# Side-chain recognition between a minibinder and ribosomal RNA methyltransferase H

The target is ribosomal RNA large subunit methyltransferase H, a bacterial enzyme that methylates ribosomal RNA. The site considered here combines the faces of several helices with the loops beside them, and the binder is a 64-residue minibinder.

Target sequence: MIIYHGVGSFSRPCDRSVTSPGKLKAMIRVIAVGKMKDKRLAGLAEDYLRRLRPLAPVEIIELKDSTPEREDREMAARLGKGGGHTLVIAMDEKGDDVTSEGFARVLGRHGSVTLLIGGADGLGPQARAQARRTLRLSSMTFTHEMARVLLLEQVYRGFSILKGMPYHRA

Starting binder sequence: MIKLSDYYKKGFGAGPDSLLAILLAVRRELKKGNKKAAEEIIKEYASKNPQYAEILKAYVKENS

A model of the two together, with the target as the first chain:
């Protein structure tokens, strides 16, 4: 298992008597099956994680390639039992379309978002049962490595929208 | 000048310089047999976004 941490700090759950100056930053977890073997794609993923560091905490949990059943069990185990404090989103080519602006609204509305990328055979039923939303990157099919890069770019684009940065407008 | 908005209408990557939008445009031209158009998209876009250049060139090679 490989975990990548974007940098940003969580605000502690705060005592109500101490007025927090603003909203909690969203925490983003990406749980993905498979390794980043292509160095060019790994480099792009690292670039987006670096850009995300001042914007939000981002954690990548990489699960080993295995049988579809084992991948499903491991992903479900990572999601835990309640999931009530994180919005779980399955990434699937048959999922709903969403614009970058719509995705930004999802990221800004939730204190914690967990994004799932399955292996070669997609996500299994246990992992899918934990997802409240299913979204797609596009109608194109991508390898898991490319999907991870594209997802991180869209996460970065989403936070750039929330922060009013010029990245999305071009 | 090639406008990426001509190649996507909804979904992620609505911005003109997203990697996803570039891949969609390149794939559409390759599916039409327009290898030269795909290469022109990459040439123009790589000059604006050099971080994508190697990935886009590899994509065309693998999908031509």
């Amino acid at each position: 298992m490989i975990i990548y941490h974007g940098v940003g700090s969580f605000s502690r759950p705060c005592d109500r008597s101490v007025t927090s100056p603003g909203k909690l930053k969203a925490m983003i977890r990406v749980i993905a099956v498979g390794k980043m073997k292509d160095k060019r794609l790994a480099g792009l993923a690292e670039d987006y994680l670096r850009r995300l560091r001042p914007l939000a905490p981002v954690e990548i949990i990489e699960l080993k390639d295995s049988t579809p059943e084992r991948e499903d069990r491991e992903m479900a185990a990572r999601l835990g039992k309640g999931g009530g404090h994180t919005l779980v989103i399955a990434m699937d080519e048959k999922g709903d379309d969403v614009t970058s602006e719509g995705f930004a609204r999802v990221l800004g509305r939730h204190g914690s978002v967990t994004l799932l990328i399955g292996g070669a055979d997609g996500l299994g039923p246990q992992a899918r049962a934990q997802a409240r939303r299913t979204l797609r990157l596009s109608s194109m099919t991508f390898t898991h490595e490319m999907a991870r890069v594209l997802l991180l770019e869209q996460v970065y684009r989403g936070f750039s929208i929330l922060k009013g940065m010029p990245y999305h407008r071009a | 000048m090639i406008k990426l908005s001509d190649y996507y209408k909804k979904g992620f990557g609505a911005g003109p310089d997203s990697l996803l939008a570039i891949l969609l445009a390149v794939r559409r031209e390759l599916k039409k047999g327009n290898k030269k158009a795909a290469e022109e998209i990459i040439k123009e876009y790589a000059s604006k976004n050099p971080q994508y250049a190697e990935i886009l060139k590899a994509y065309v090679k693998e999908n031509s």

In the starting design, a binder loop sets Phe12 among target Val98, Phe103 and Leu137. Binder helix 1 lies against a nonpolar patch formed by target Met140, Phe142, Met146 and Leu150, while helix 3 meets target Arg40, Leu41, Leu44 and Tyr48. All structures and outcomes here are computed rather than measured, and real binding may differ.

## 1. Q51E

Replacing glutamine with glutamate in binder helix 3 is predicted to leave binding essentially unchanged. Both side chains rest on target Leu44, but glutamate brings a negative charge close to target Asp47, and binder Leu23 loses its contact with target Leu150. Neither change appears to cost much. The starting design remains the running best.

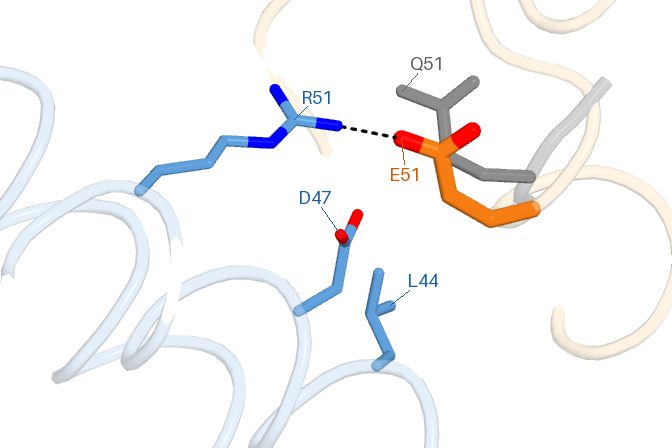
Q51E, with the old side chain in gray, the new one in orange, and target Leu44, Asp47 and Arg51 in blue. These views use one predicted model apiece and draw its polar contacts as dashes; some don't hold up in repeat predictions, and the text doesn't count them.

## 2. L24I

Exchanging leucine for isoleucine in helix 1 is predicted to strengthen binding. Either residue packs against target Met140, so the contacts alone do not explain the gain. Isoleucine branches at the beta carbon, closer to the backbone, and that shape may fit better beside the methionine. L24I is carried forward.

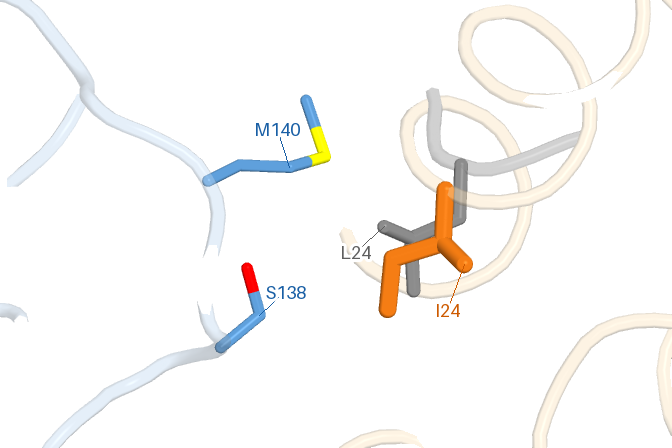
L24I beside target Ser138 and Met140.

## 3. L19W

The helix 1 mutation L19W is predicted to weaken binding greatly. Leucine touches target Leu150, whereas tryptophan reaches target Leu44, Tyr48 and Glu153 and hydrogen bonds to Tyr48. Although some packing is gained elsewhere, binder Tyr52 loses its own hydrogen bond to that tyrosine, and binder Gln51 leaves target Leu44. The large indole ring probably intrudes on the surface used by helix 3, and Leu19 is retained.

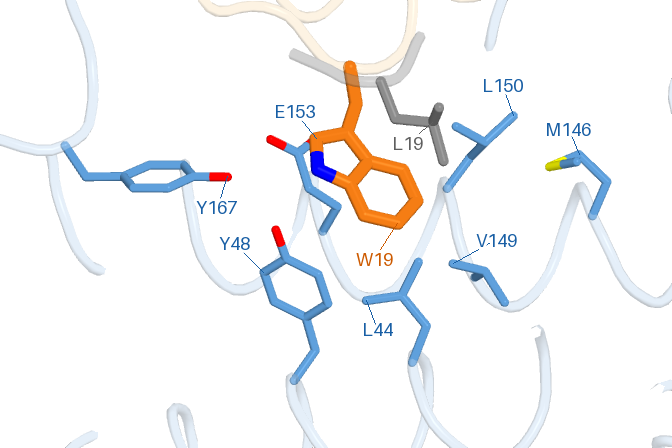
L19W among target Leu44, Tyr48, Leu150 and Glu153.

## 4. A14L/L20V

Together, A14L in the loop and L20V in helix 1 are predicted to weaken binding sharply. In the running best, binder Ala14 only brushes target Ser100, Arg157 and His168, while binder Leu20 sits against target Leu137, Phe142 and Leu150. The variant cannot be placed reliably and is set aside. Valine may be too short for that nonpolar cluster, or leucine may crowd the loop.

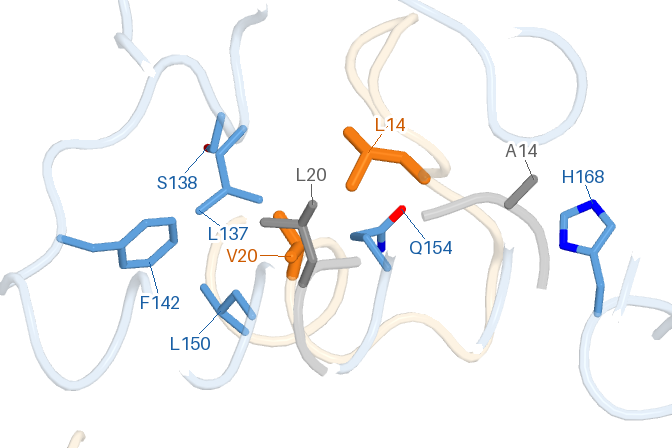
A14L and L20V with target Leu137, Phe142, Leu150, Gln154 and His168.

## 5. E54W

With tryptophan replacing Glu54 in helix 3, predicted binding is far weaker. Glutamate lies against target Arg40, and tryptophan extends that contact to target Leu41. Nearby, binder Ile55 trades target Arg40 for Met146, which binder Leu23 no longer touches. The bulky ring may disturb its neighbours, and removing a negative charge beside an arginine may add to the cost. The running best is unchanged.

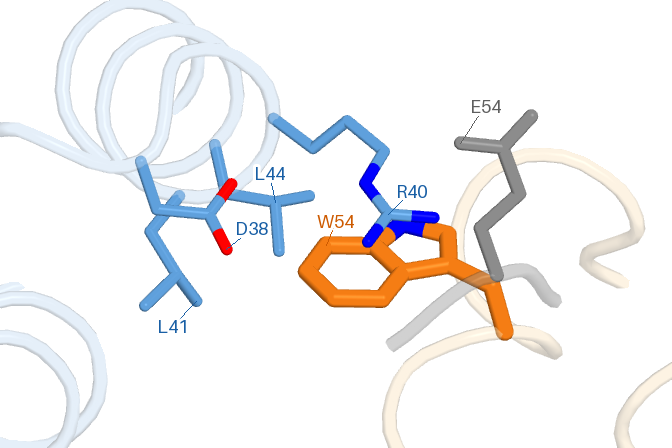
E54W near target Asp38, Arg40, Leu41 and Leu44.

## 6. G11I/P16Q

The loop mutations G11I and P16Q are predicted to weaken binding severely. Neither original residue makes much contact: Gly11 skims target Val98, Thr99 and Ser100, and Pro16 grazes target His168 and Ala170. Yet the variant has no dependable bound arrangement. Glycine permits unusual backbone angles and proline restricts them, so either could matter through loop shape. Both are retained.

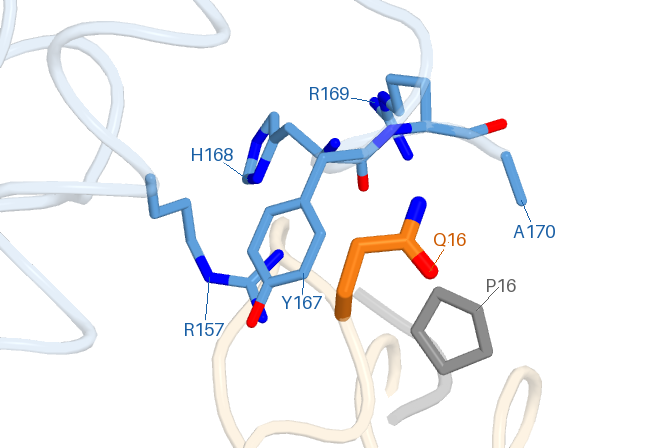
P16Q, with the variant overlaid on the earlier design's pose, near target Arg157, Tyr167, His168 and Ala170.

## 7. G11T/F12Y/L19W

Combining G11T and F12Y in the loop with L19W in helix 1 gives a large predicted loss of binding. In the running best, binder Phe12 forms a backbone hydrogen bond with target Val98 and nestles among Val98, Phe103, Arg136, Leu137 and Gln154. A tyrosine hydroxyl might fit poorly there, but the variant's placement is too uncertain to tell, and L19W is already unfavorable alone. None of the three is kept.

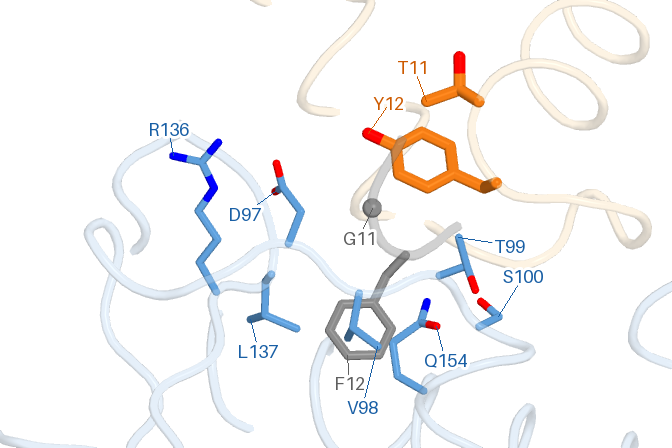
G11T and F12Y, superimposed on the earlier design's pose, with target Val98, Thr99, Arg136, Leu137 and Gln154.

## 8. G11L/L23Y/Y52I

This variant alters the loop, helix 1 and helix 3 at once, and is predicted to weaken binding greatly. Binder Leu11 finds no consistent partner. Tyr23 keeps leucine's contacts with target Met146 and Leu150 and adds Phe142, while binder Ile52 touches target Leu44 and Tyr48 but cannot make the former hydrogen bond to Tyr48. That missing bond, the lost glycine or a hydroxyl in a nonpolar patch could each contribute. The variant is dropped.

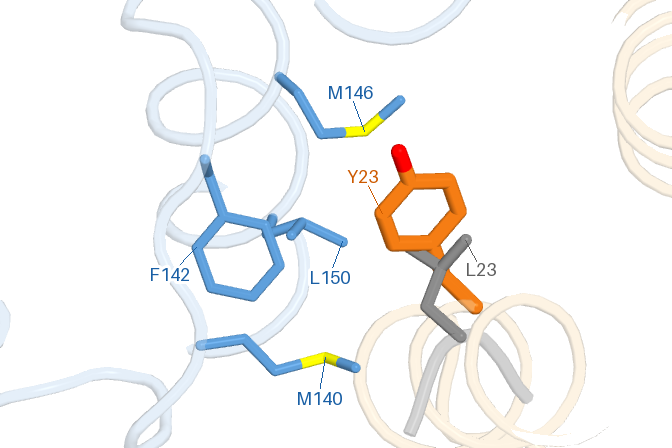
L23Y against target Met140, Phe142, Met146 and Leu150.

## 9. G11L/A14L/Y52F

Two loop leucines, G11L and A14L, together with Y52F in helix 3, are predicted to weaken binding drastically. No reliable complex emerges, so the new contacts are unknown. Phenylalanine lacks the hydroxyl for bonding to target Tyr48, and both leucines add bulk where small residues lie close to target Ser100. These possible causes cannot be separated, and the running best stands.

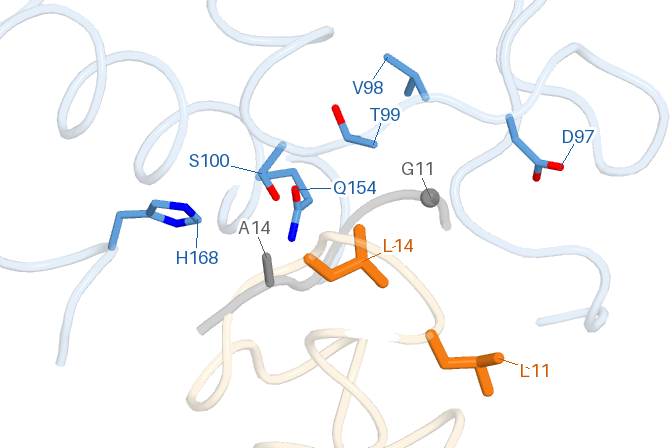
G11L and A14L near target Val98, Thr99, Ser100, Gln154 and His168.

## 10. L23P/Y52H

Predicted binding falls steeply when L23P in helix 1 accompanies Y52H in helix 3. Binder Leu23 ordinarily covers target Met146 and Leu150, and binder Tyr52 engages target Leu44 and Tyr48, but the variant's position is unresolved. Proline lacks the backbone hydrogen that helical bonding requires and may distort helix 1, while the shorter histidine may not reach tyrosine's partners. Neither is adopted.

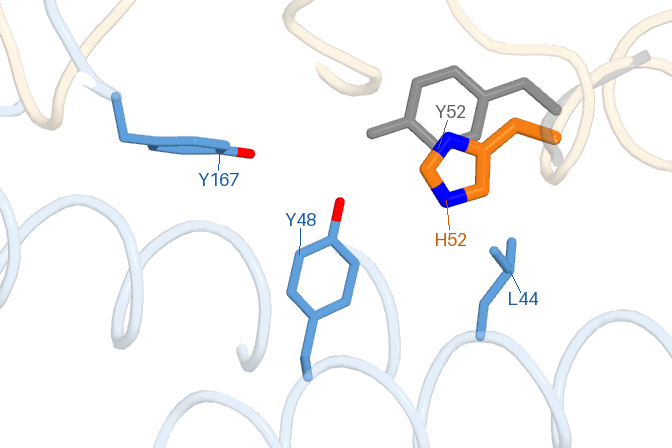
Y52H, laid onto the earlier design's pose, beside target Leu44, Tyr48 and Tyr167.

## 11. K10T/I55L/A58Y

K10T in the loop, with I55L and A58Y in helix 3, is predicted to weaken binding by a wide margin. Beforehand, binder Lys10 has no regular partner, Ile55 rests on target Arg40 and Leu41, and binder Ala58 just reaches that arginine. The variant cannot be positioned with confidence and is discarded. Crowding near target Arg40 is plausible, but no single mutation can be blamed.

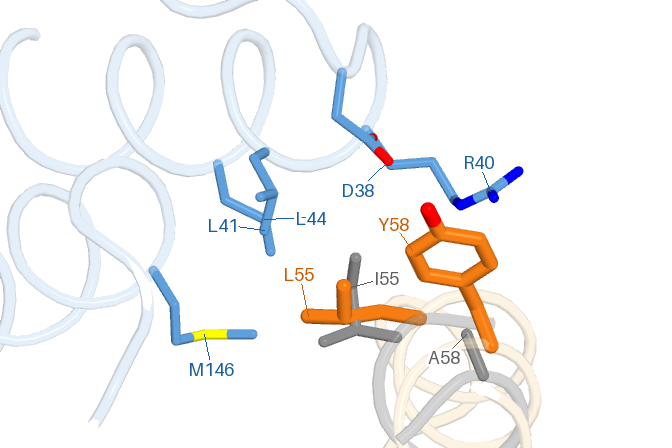
I55L and A58Y with target Asp38, Arg40, Leu41, Leu44 and Met146.

## 12. R27L

Substituting leucine for Arg27 in helix 1 is predicted to weaken binding. Both side chains contact target Met140. The variant even gains a salt bridge from binder Asp17 to target Arg157, along with packing of binder Leu23 and Tyr59 against target Phe142 and Met146, respectively. The contacts therefore do not account for the loss, and the mutation is not kept.

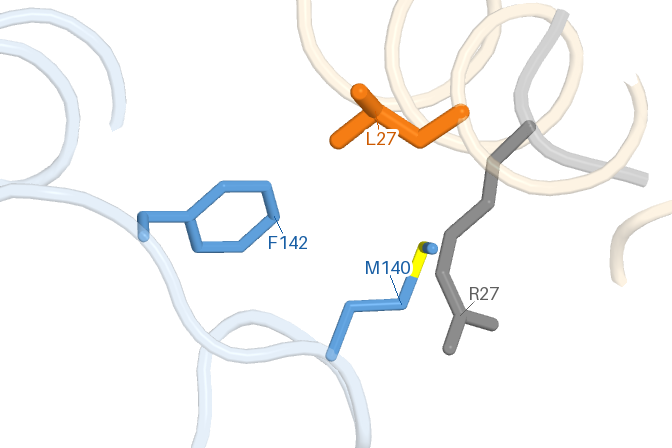
R27L beside target Met140 and Phe142.

## 13. G15D/I55V

Pairing G15D in the loop with I55V in helix 3 is predicted to strengthen binding. Where glycine hardly meets the target, Asp15 hydrogen bonds to target Ser100 and forms a salt bridge with target Arg157. Binder Val55 keeps target Arg40 and Leu41 and adds Leu44.

Binder Phe12 also gains contact with target Thr99 and Ser100, although binder Gly13 loses its backbone hydrogen bond to that serine and binder Leu20 leaves target Leu137. A carboxylate suits the neighbouring hydroxyl and positive charge, but the valine may share the credit. Both mutations join L24I in the running best.

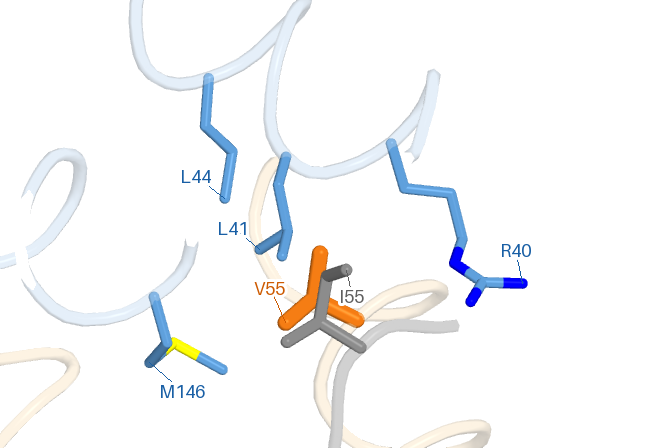
I55V among target Arg40, Leu41, Leu44 and Met146.

## 14. D15I

Changing the new loop aspartate to isoleucine is predicted to weaken binding greatly. A hydrocarbon side chain can reproduce neither the hydrogen bond to target Ser100 nor the salt bridge to target Arg157, and the variant has no trustworthy placement. This single mutation suggests that the polar site accommodates aspartate, or a minimal glycine, far more readily than a branched nonpolar group. Binder Asp15 stays.

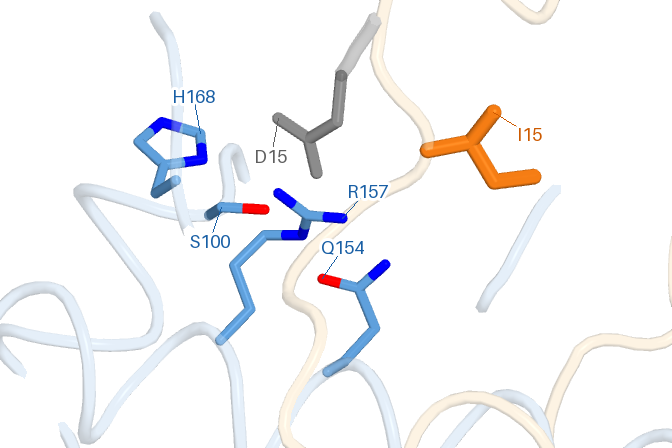
D15I, overlaid on the earlier design's pose, with target Ser100, Gln154, Arg157 and His168.

## 15. K9E

Reversing the charge at loop position 9 is predicted to strengthen binding. Lysine makes no lasting contact, whereas glutamate hydrogen bonds to target Ser138 and Ser139, including the backbone of Ser139. Binder Asp15 also gains a hydrogen bond to target Gln154. A carboxylate readily accepts bonds from hydroxyl and amide groups, so it probably gives the loop another anchor. K9E is carried forward.

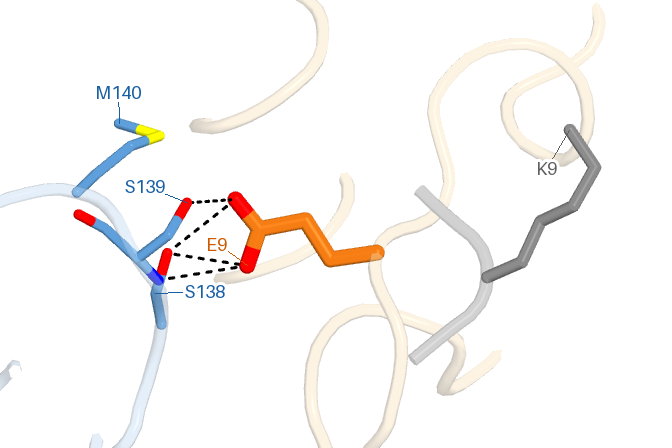
K9E next to target Ser138, Ser139 and Met140.

## 16. R27A/Q51E/E54D

With R27A in helix 1 and Q51E and E54D in helix 3, predicted binding strengthens. Binder Ala27 still touches target Met140, binder Glu51 rests on target Leu44 near the like-charged Asp47, and the shorter binder Asp54 largely withdraws from target Arg40. Elsewhere, binder Val55 gains target Met146, while binder Asp15 and Leu23 lose target Gln154 and Leu150, respectively.

These contacts offer no clear explanation. Q51E alone makes little difference in the starting design, which hints at the other two mutations or at a combined effect. All three enter the running best.

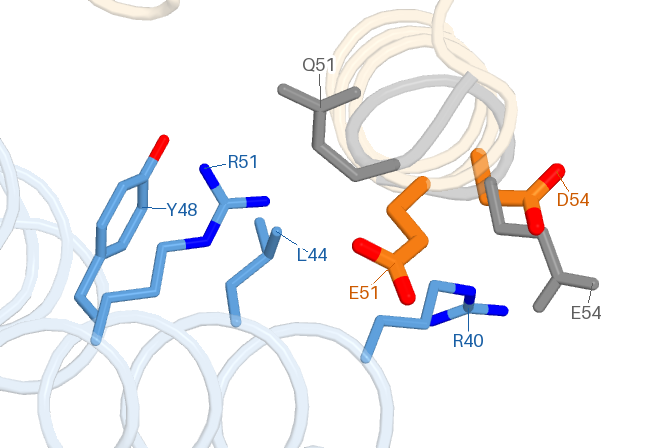
Q51E and E54D with target Arg40, Leu44, Tyr48 and Arg51.

## 17. I24V

Shortening Ile24 to valine in helix 1 leaves predicted binding about the same. Contact with target Met140 persists. Binder Leu23 regains target Leu150 and binder Tyr52 hydrogen bonds to target Tyr167, while binder Leu20 loses target Phe142. Valine shares isoleucine's beta branch, consistent with shape mattering more than length here. The running best keeps isoleucine.

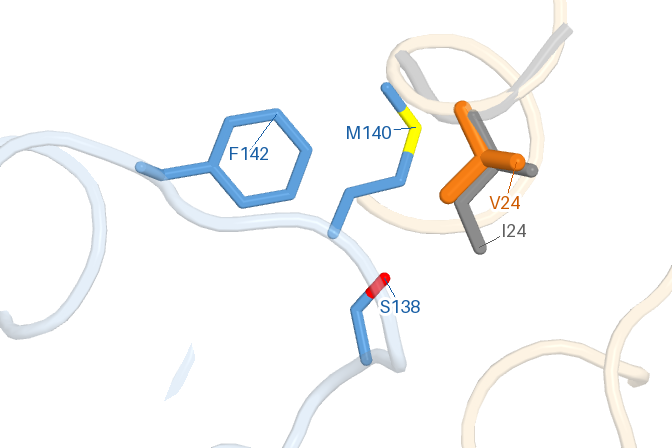
I24V beside target Ser138, Met140 and Phe142.

## The resulting design

The best design overall is variant 16, which carries K9E/G15D/L24I/R27A/Q51E/E54D/I55V. It is predicted to bind far more strongly than the starting design, and its interface is modelled with confidence.

Final binder sequence: MIKLSDYYEKGFGADPDSLLAILIAVARELKKGNKKAAEEIIKEYASKNPEYADVLKAYVKENS

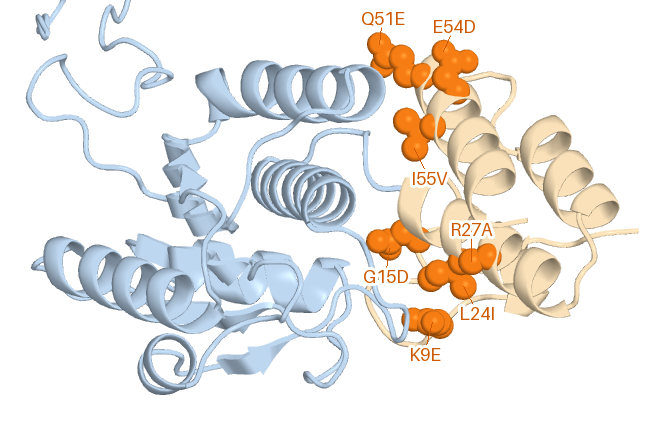
The whole final complex, with the target in pale blue, the binder in pale orange and the side chains that differ from the start as orange spheres.

## What this target wants from a binder

In the binder loop, the predictions favor an aromatic anchor flanked by acidic side chains. Phe12 sits among target Val98, Phe103 and Leu137, with binder Glu9 reaching target Ser138 and Ser139 and binder Asp15 meeting target Ser100 and Arg157. Isoleucine at position 15 is strongly disfavored. Keeping binder Gly11 and Ala14 small also seems prudent, although larger residues there are tested only alongside other mutations.

Along the helices, the predictions favor moderately sized nonpolar side chains. Binder Leu19, Leu20 and Leu23 cover target Phe142, Met146 and Leu150, and isoleucine or valine at binder position 24 suits target Met140. In helix 3, Val55 spans target Arg40, Leu41, Leu44 and Met146, while binder Tyr52 supplies a hydrogen bond to target Tyr48.

The clearest helix mutations to avoid are tryptophan at binder position 19 or 54 and, less severely, leucine at 27, where alanine is accommodated. Combinations that replace binder Leu20, Leu23 or Tyr52 also fare poorly. On this surface, predicted binding benefits more from well-placed polar groups and small changes of shape than from added hydrophobic bulk.